# Shaping a nanobody against a DUF2750 protein

The target is a DUF2750 domain-containing protein from Massilia sp. Root335, and the binder is a 124-residue nanobody. All structures and binding effects described here are computed, and none has been measured.

Target sequence: MIDTEQVKAVVRLPAPQRYEYFVKRVAATGTVWGLYRNGWALAKKDDGTLVFAMWPDREFARLCAEFEWDGYEPHAFALDELLGELLPQLQQDGLVPGIFRTPGSKGVMPTPGLLRVDLEDELRSLDA

Starting nanobody: QVQLQESGGGLVQAGGSLRLSCAASEHTDSISVVGWFRQAPGKEREFVAAIYLDIDLDYYADSVKGRFTISRDNAKRTQYLQMSSLKPEDTAVYYCAAVLRKITVNGLNSKLYWGQGTQVTVSS

Computed backbone of the complex, before any changes:
């Protein structure tokens, strides 16, 4: 469990730094978090594109669930599942991942391909 | 049932200040998060500020950071939104929100309550 002081420091970061934190933490832990209640939590861009919300730790997802997704629960899935199954499905269906949003900030919304590259690059750096 | 009642809205000139209050209708030990949202005409309701009481985190939307301050008087069970350096784009109906948590046999459940809203109008 991430400690409270780290939660408070990280959640206040600007979206680009939260994206970088996500990539590093998910590559290190092998775990991604979403919000679930009879389906995964989605958001919508101004142009109508659906956004699959995901977080690097349970606690960050919980902070968003308090208001925007009341009744949703944090739910983990494996990094291998993100890379091998979810990202290809998002690409096929015209959705984008939404990375580490907070109640007051939507977060970075990369293409599925860009997120894959960033995660794979981080994984390779950990193996060095 | 918990009812939330906002007060303090009104008309203010750009650059001015306003303080909103929100009081719960009854005392409850189960409030875990308090917050403020706003909705401008033709827009979706948007997050403004919150206090996550369990970790003592106050958090703000980027659009209001540095201008607005959320606070809470626990003895009175009242939260406040101090708004300063107001801009015409801050014009909206402001809603108070609270999340109550209860322990049940099936775990920890939460419920989100909303106030009725108070109008803030910032003239240029």
């Amino acid at each position: 469990m991430i400690d409270t002081e780290q939660v408070k420091a990280v959640v206040r970061l600007p979206a680009p730094q939260r994206y970088e934190y996500f990539v590093k933490r998910v590559a290190a832990t092998g775990t991604v978090w979403g919000l679930y209640r009879n389906g995964w939590a989605l958001a919508k861009k101004d142009d109508g594109t659906l956004v699959f919300a995901m977080w690097p730790d349970r606690e960050f997802a919980r902070l968003c669930a308090e208001f925007e997704w009341d009744g949703y629960e944090p739910h983990a899935f494996a990094l291998d599942e993100l890379l091998g199954e979810l990202l290809p499905q998002l690409q096929q269906d015209g959705l984008v991942p939404g990375i580490f949003r907070t109640p007051g900030s939507k977060g970075v919304m990369p293409t599925p391909g860009l997120l894959r590259v960033d995660l794979e690059d981080e994984l390779r750096s950990l193996d060095a | 049932q918990v009812q939330l009642q906002e007060s303090g809205g009104g008309l203010v000139q750009a650059g001015g200040s306003l303080r909103l209050s929100c009081a719960a209708s009854e005392h409850t030990d189960s409030i875990s998060v308090v917050g403020w949202f706003r909705q401008a005409p033709g827009k979706e309701r948007e997050f403004v500020a919150a206090i996550y009481l369990d970790i003592d985190l106050d958090y703000y939307a980027d659009s209001v950071k540095g201008r607005f301050t959320i606070s809470r008087d626990n003895a009175k069970r009242t939260q406040y939104l101090q708004m300063s350096s107001l801009k015409p784009e801050d014009t909206a109906v402001y809603y108070c929100a609270a999340v109550l948590r209860k322990i049940t046999v099936n775990g920890l459940n939460s419920k989100l309550y909303w106030g009725q809203g108070t109008q803030v109008t910032v003239s240029s």

Residues are numbered sequentially along each chain, with no antibody numbering scheme.

The starting design sits on the target mainly through CDR2. Binder I55, D56, L57, D58 and Y59 run along the target helix bearing T4, K8, V11 and R12, while binder Y52 and D54 meet another helix at L63, E66 and R62. Just past that helix, the target's F67 lies among binder V33, F37, A50 and L112. Binder F47 and Y59 also rest on the target loop around P103.

Each round makes its substitutions in the current lead, the best design so far, and is compared with it. Substituted residues always belong to the binder.

## Round 1: S32→N

S32, in CDR1, has no steady contact with the target. Is the S32→N variant predicted to bind better than the current lead, worse, or the same?

Result: About the same. N32 forms a hydrogen bond with the target's E66, but this may do little more than replace bonds to water. The starting design remains the lead.

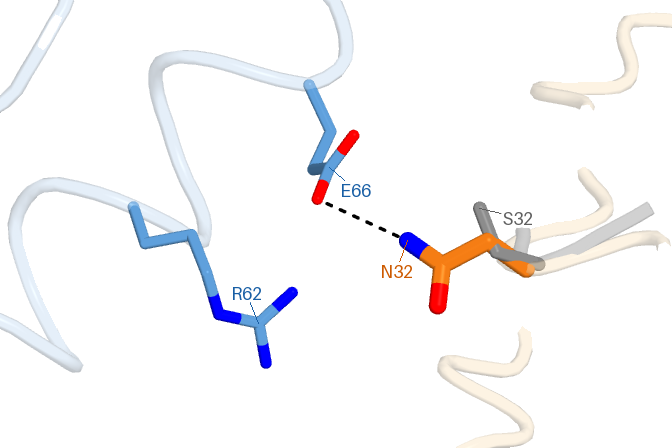
S32→N beside target R62 and E66, with the old side chain in gray, the new one in orange and the target's residues in blue. Here and below, any dashes link polar atoms that lie close in one sampled model; the description keeps to bonds found in a majority of the models.

## Round 2: V33→Y

V33, in CDR1, rests against the target's E66 and F67. Is V33→Y predicted to harm or help the complex?

Result: Harmful, by a large margin. The variant cannot be placed on the target with confidence, probably because a tyrosine ring needs more room than there is beside F67. V33 stays.

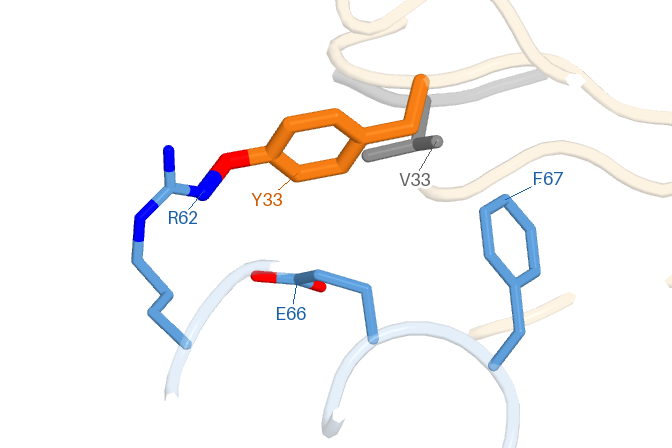
V33→Y with target R62, E66 and F67.

## Round 3: Y52→R, D56→N and L112→K

In CDR2, Y52 lies against target L63 and E66 and hydrogen-bonds to the L63 backbone, while D56 bonds to target K8 through its own backbone. L112, in CDR3, touches target F67 and D70. Does predicted binding get worse or better with Y52→R, D56→N and L112→K?

Result: Much worse, most likely. No reliable binding arrangement emerges. Putting charges in place of two largely nonpolar contact residues is a plausible cause, but the individual effects cannot be separated. None is kept.

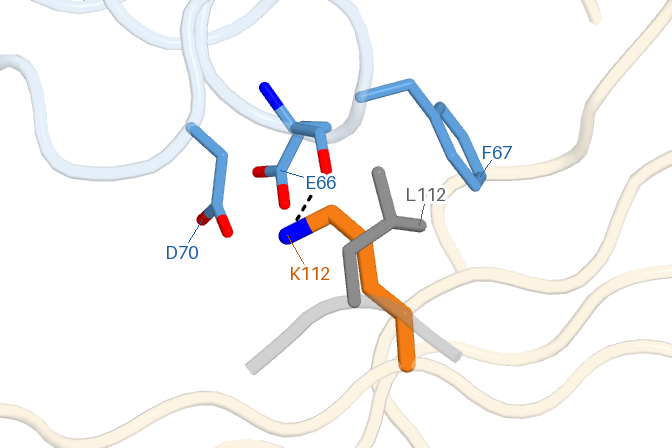
L112→K with target E66, F67 and D70.

## Round 4: I55→F

I55, in CDR2, leans on the target's T4. True or false: I55→F changes predicted binding very little.

Result: False; it deteriorates. F55 reaches target V7 and L63 as well as T4, but binder D54 loses its salt bridge with target R62. The ring may gain its extra contact by nudging the loop out of place. I55 stays.

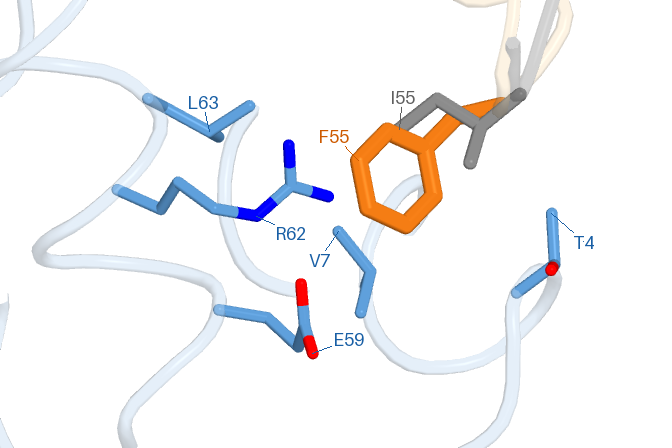
I55→F among target T4, V7, E59, R62 and L63.

## Round 5: L112→F

L112 sits against the target's F67 and D70. Is the L112→F variant expected to bind better, worse, or the same?

Result: Worse. F112 still touches F67 but no longer D70. Aromatic rings often pair well, yet branched leucine seems to fit this space better than a flat, rigid ring. L112 stays.

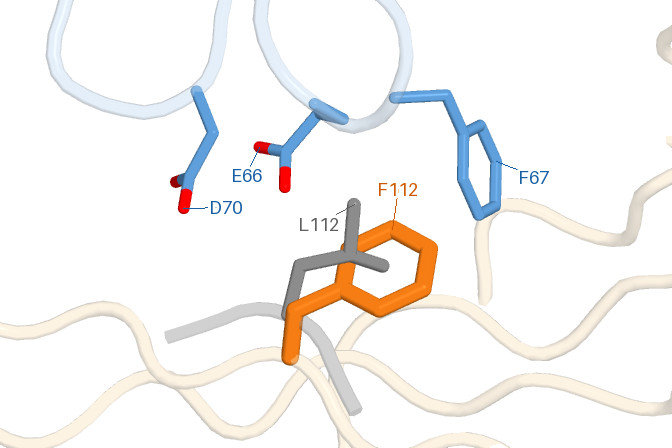
L112→F with target E66, F67 and D70.

## Round 6: G35→S

G35, at the end of CDR1, makes no steady target contact. Is G35→S harmful or helpful to the modelled complex?

Result: Very harmful. The variant has no dependable position on the target. Glycine's lack of a side chain may leave room for the target's F67, and even a small polar group could crowd that hollow. G35 stays.

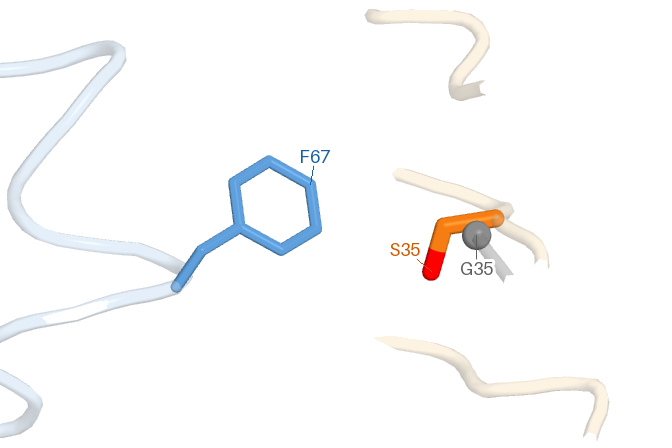
G35→S near target F67.

## Round 7: Y52→R and S110→T

Y52 contacts target L63 and E66, while S110, in CDR3, has no steady partner. With Y52→R and S110→T, is binding expected to get worse or better?

Result: Far worse, most likely, with no trustworthy model of the complex. Y52→R is the stronger suspect, since it removes an established contact and was also present in round 3, though S110→T cannot be cleared. Both are dropped.

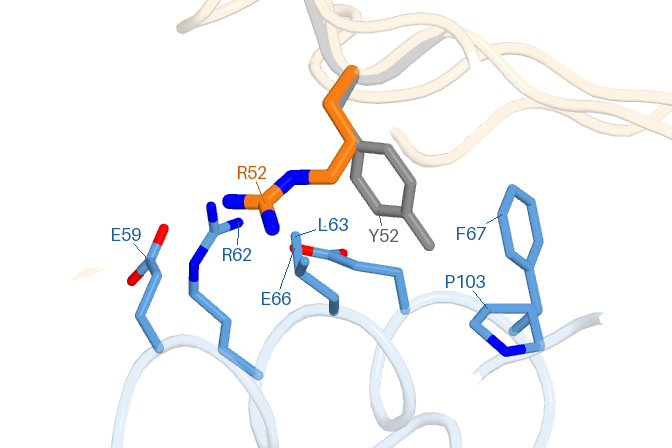
Y52→R, laid onto the earlier design's pose, with target E59, R62, L63, E66, F67 and P103.

## Round 8: Y52→R, L57→F and R101→T

Y52 lies on target L63 and E66, and its CDR2 neighbor L57 on target K8 and V11. R101, in CDR3, has no steady contact. True or false: Y52→R, L57→F and R101→T together leave predicted binding almost unchanged.

Result: False; it deteriorates sharply, and the nanobody's placement becomes uncertain. Arginine at 52 again accompanies a large loss, which suggests that nearby acidic target residues do not make a positive charge a substitute for the ring. The other substitutions cannot be judged separately, and the lead is unchanged.

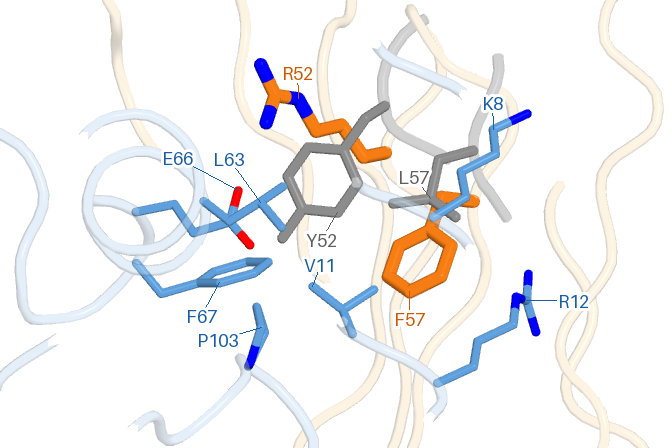
L57→F and Y52→R with target K8, V11, R12, L63, E66, F67 and P103.

## Round 9: S32→N, D56→N and S110→K

Neither S32 nor S110 holds a steady contact, and D56 bonds through its backbone to target K8. Is the variant with S32→N, D56→N and S110→K predicted to bind better, worse, or the same?

Result: Better. K110 forms salt bridges with target E66 and D70 and a hydrogen bond to the backbone of target A65. N56 keeps the bond to K8, which needs no particular side chain, and N32 only grazes target R62 and E66.

A long, positive lysine suits this acidic patch and is the likeliest source of the gain, especially as S32→N did little alone. It is not tested by itself, however. All three substitutions enter the new lead.

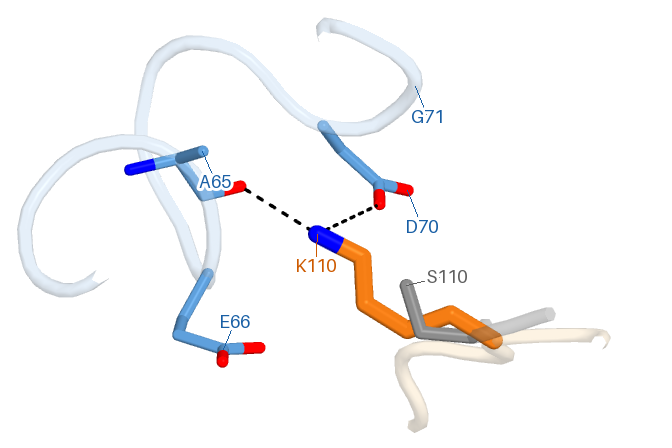
S110→K with target A65, E66, D70 and G71.

## Round 10: L57→I and L112→A

L57 rests on target K8 and V11, and L112 on target F67 and D70. Are L57→I and L112→A predicted to harm or help the complex?

Result: Harmful, and greatly so. I57 keeps K8 but loses V11, and A112 leaves F67 and scarcely reaches D70. Binder N56 also loses its backbone bond to K8, although binder V99 now meets F67. Poorer nonpolar packing at both sites probably explains the loss, in unknown shares. Both leucines stay.

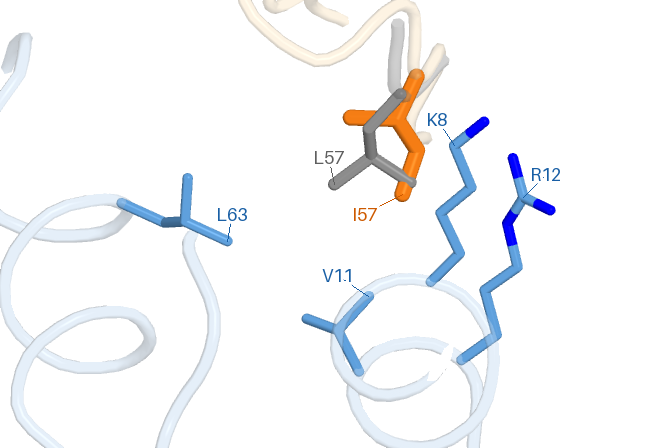
L57→I with target K8, V11, R12 and L63.

## Round 11: V33→A

V33 touches the target's E66 and F67. Does modelled binding get worse or better with V33→A?

Result: Better, most likely. A33 touches only F67, but contacts appear elsewhere: binder F37 meets target E68, V99 meets target F67, and K110 bonds to the target's E66 backbone. The smaller side chain seems to let this face settle closer, which also fits the result for bulky tyrosine in round 2. V33→A joins the lead.

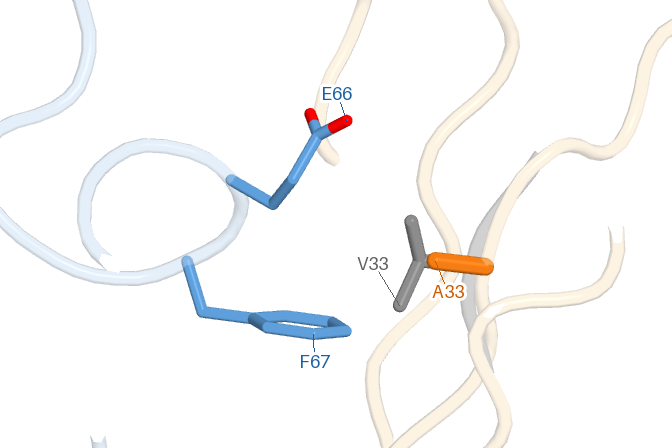
V33→A with target E66 and F67.

## Round 12: Y52→F and L108→I

In the current lead, Y52 lies against target L63, E66 and F67 and bonds to the L63 backbone. L108, in CDR3, has no steady contact. True or false: Y52→F with L108→I changes predicted binding very little.

Result: True. F52 gives up the hydrogen bond but keeps the same packing, and I108 stays clear of the target. The ring therefore appears to matter more than its hydroxyl. Neither substitution is carried forward.

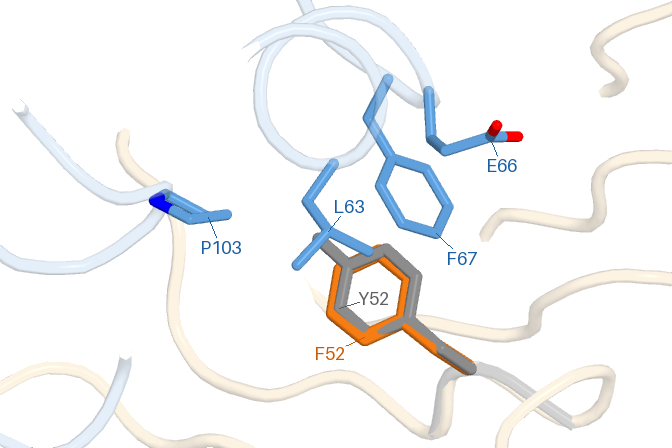
Y52→F with target L63, E66, F67 and P103.

## Round 13: I55→V

I55 contacts the target's T4. Is the I55→V variant computed to bind better, worse, or the same?

Result: Worse. V55, one carbon smaller, only brushes target T4, K8, E59 and R62. Taken with round 4, this suggests a site sensitive to size, where valine falls short and phenylalanine is too bulky. I55 stays.

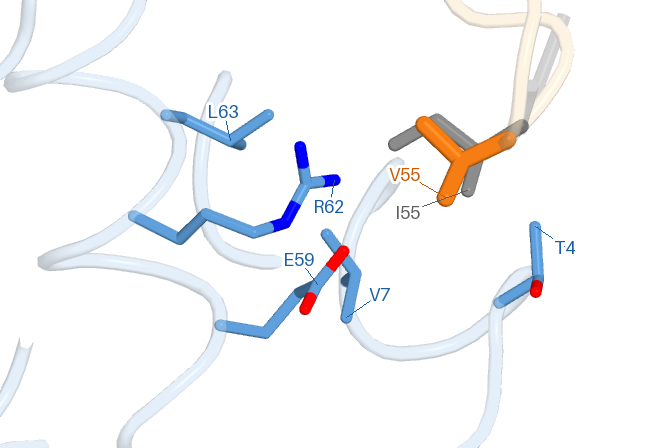
I55→V among target T4, V7, E59, R62 and L63.

## Round 14: Y52→H

Y52 covers target L63, E66 and F67, with its hydrogen bond to the L63 backbone. Is Y52→H expected to harm or help the complex?

Result: Severely harmful, leaving no convincing bound arrangement. Histidine is aromatic, but smaller and more polar than tyrosine or phenylalanine. This single substitution suggests that the surface around L63 and F67 calls for a larger, more hydrophobic ring. Y52 stays.

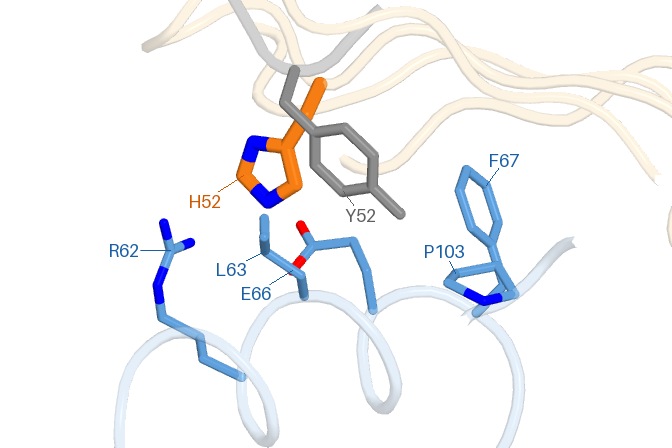
Y52→H with target R62, L63, E66, F67 and P103.

## Round 15: G35→R, Y52→V and R101→K

In the current lead, G35 lightly touches target F67, and Y52 lies on target L63, E66 and F67. R101 forms a salt bridge with target E66 while sitting near the like-charged target R62. Does predicted binding get worse or better with G35→R, Y52→V and R101→K?

Result: Much worse, most likely, and the complex cannot be modelled with confidence. Arginine enters a spot where even serine was costly, and valine removes the ring at 52. Either might be enough, so little can be learned about R101→K. None is kept.

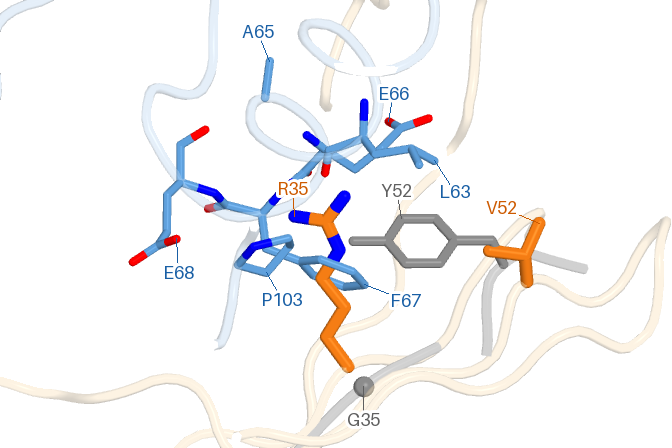
Y52→V and G35→R, laid onto the earlier design's pose, with target L63, A65, E66, F67, E68 and P103.

## Round 16: I103→K and N109→E

I103 and N109, both in CDR3, have no steady target contact. Is the variant with I103→K and N109→E predicted to bind better, worse, or the same?

Result: Better. Neither K103 nor E109 makes a steady contact, so direct interactions do not explain the gain. An effect on the shape of CDR3 is possible but unproven. Both substitutions enter the lead.

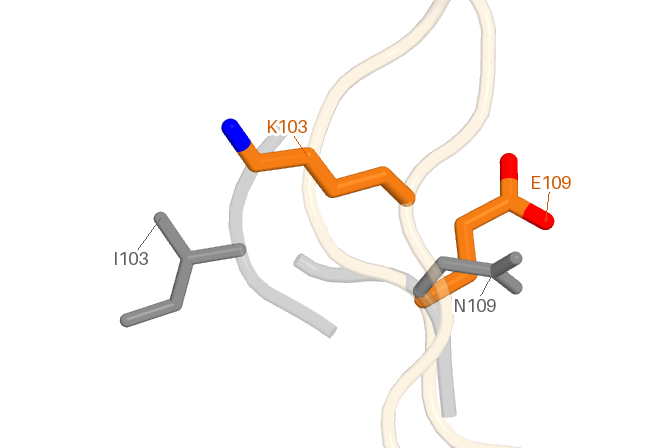
I103→K and N109→E, with the old binder laid onto the new pose and no target residue close enough to draw.

## The best design

The round 16 design is the best overall, carrying S32→N, V33→A, D56→N, I103→K, N109→E and S110→K. Its predicted binding is far better than the starting design's, and its interface is modelled with confidence.

Final nanobody: QVQLQESGGGLVQAGGSLRLSCAASEHTDSINAVGWFRQAPGKEREFVAAIYLDINLDYYADSVKGRFTISRDNAKRTQYLQMSSLKPEDTAVYYCAAVLRKKTVNGLEKKLYWGQGTQVTVSS

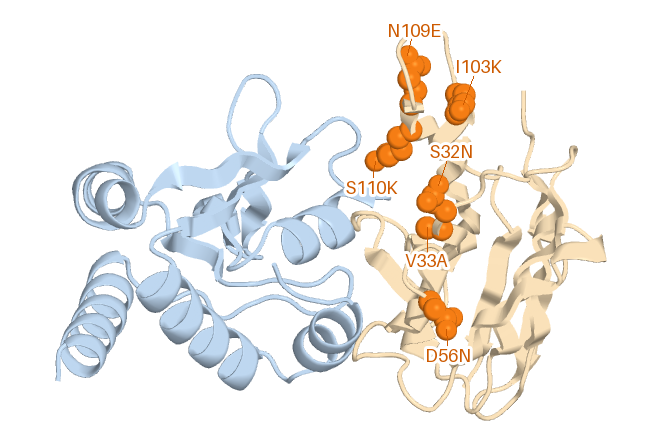
The whole final complex, with the target in pale blue, the binder in pale orange and the side chains that differ from the start as orange spheres.

## What does this target want from a binder?

The predictions favor a close-fitting, nonpolar pocket for the target's F67, lined by binder A33, F37, A50, Y52, A97, V99 and L112. They favor alanine at 33, glycine at 35 and leucine at 112. Position 52 appears to need a large hydrophobic ring, tyrosine or phenylalanine.

Along the target helix from T4 to R12, the best models keep binder I55 and L57 for packing, with backbone hydrogen bonds from N56 and D58. Binder F47, Y59, A61 and D62 hold the target loop from T102 to S105, though no round tests them.

Around the pocket, the favored design pairs opposite charges: binder K110 with target D70, R101 with target E66, and D54 with target R62. It also carries K103 and E109, for reasons the contacts leave open.

The predictions argue against added bulk at 33, 35 or 112, a larger or smaller residue at 55, and loss of the hydrophobic ring at 52. Here, an extra contact appears to count for less than how well the whole binding face fits.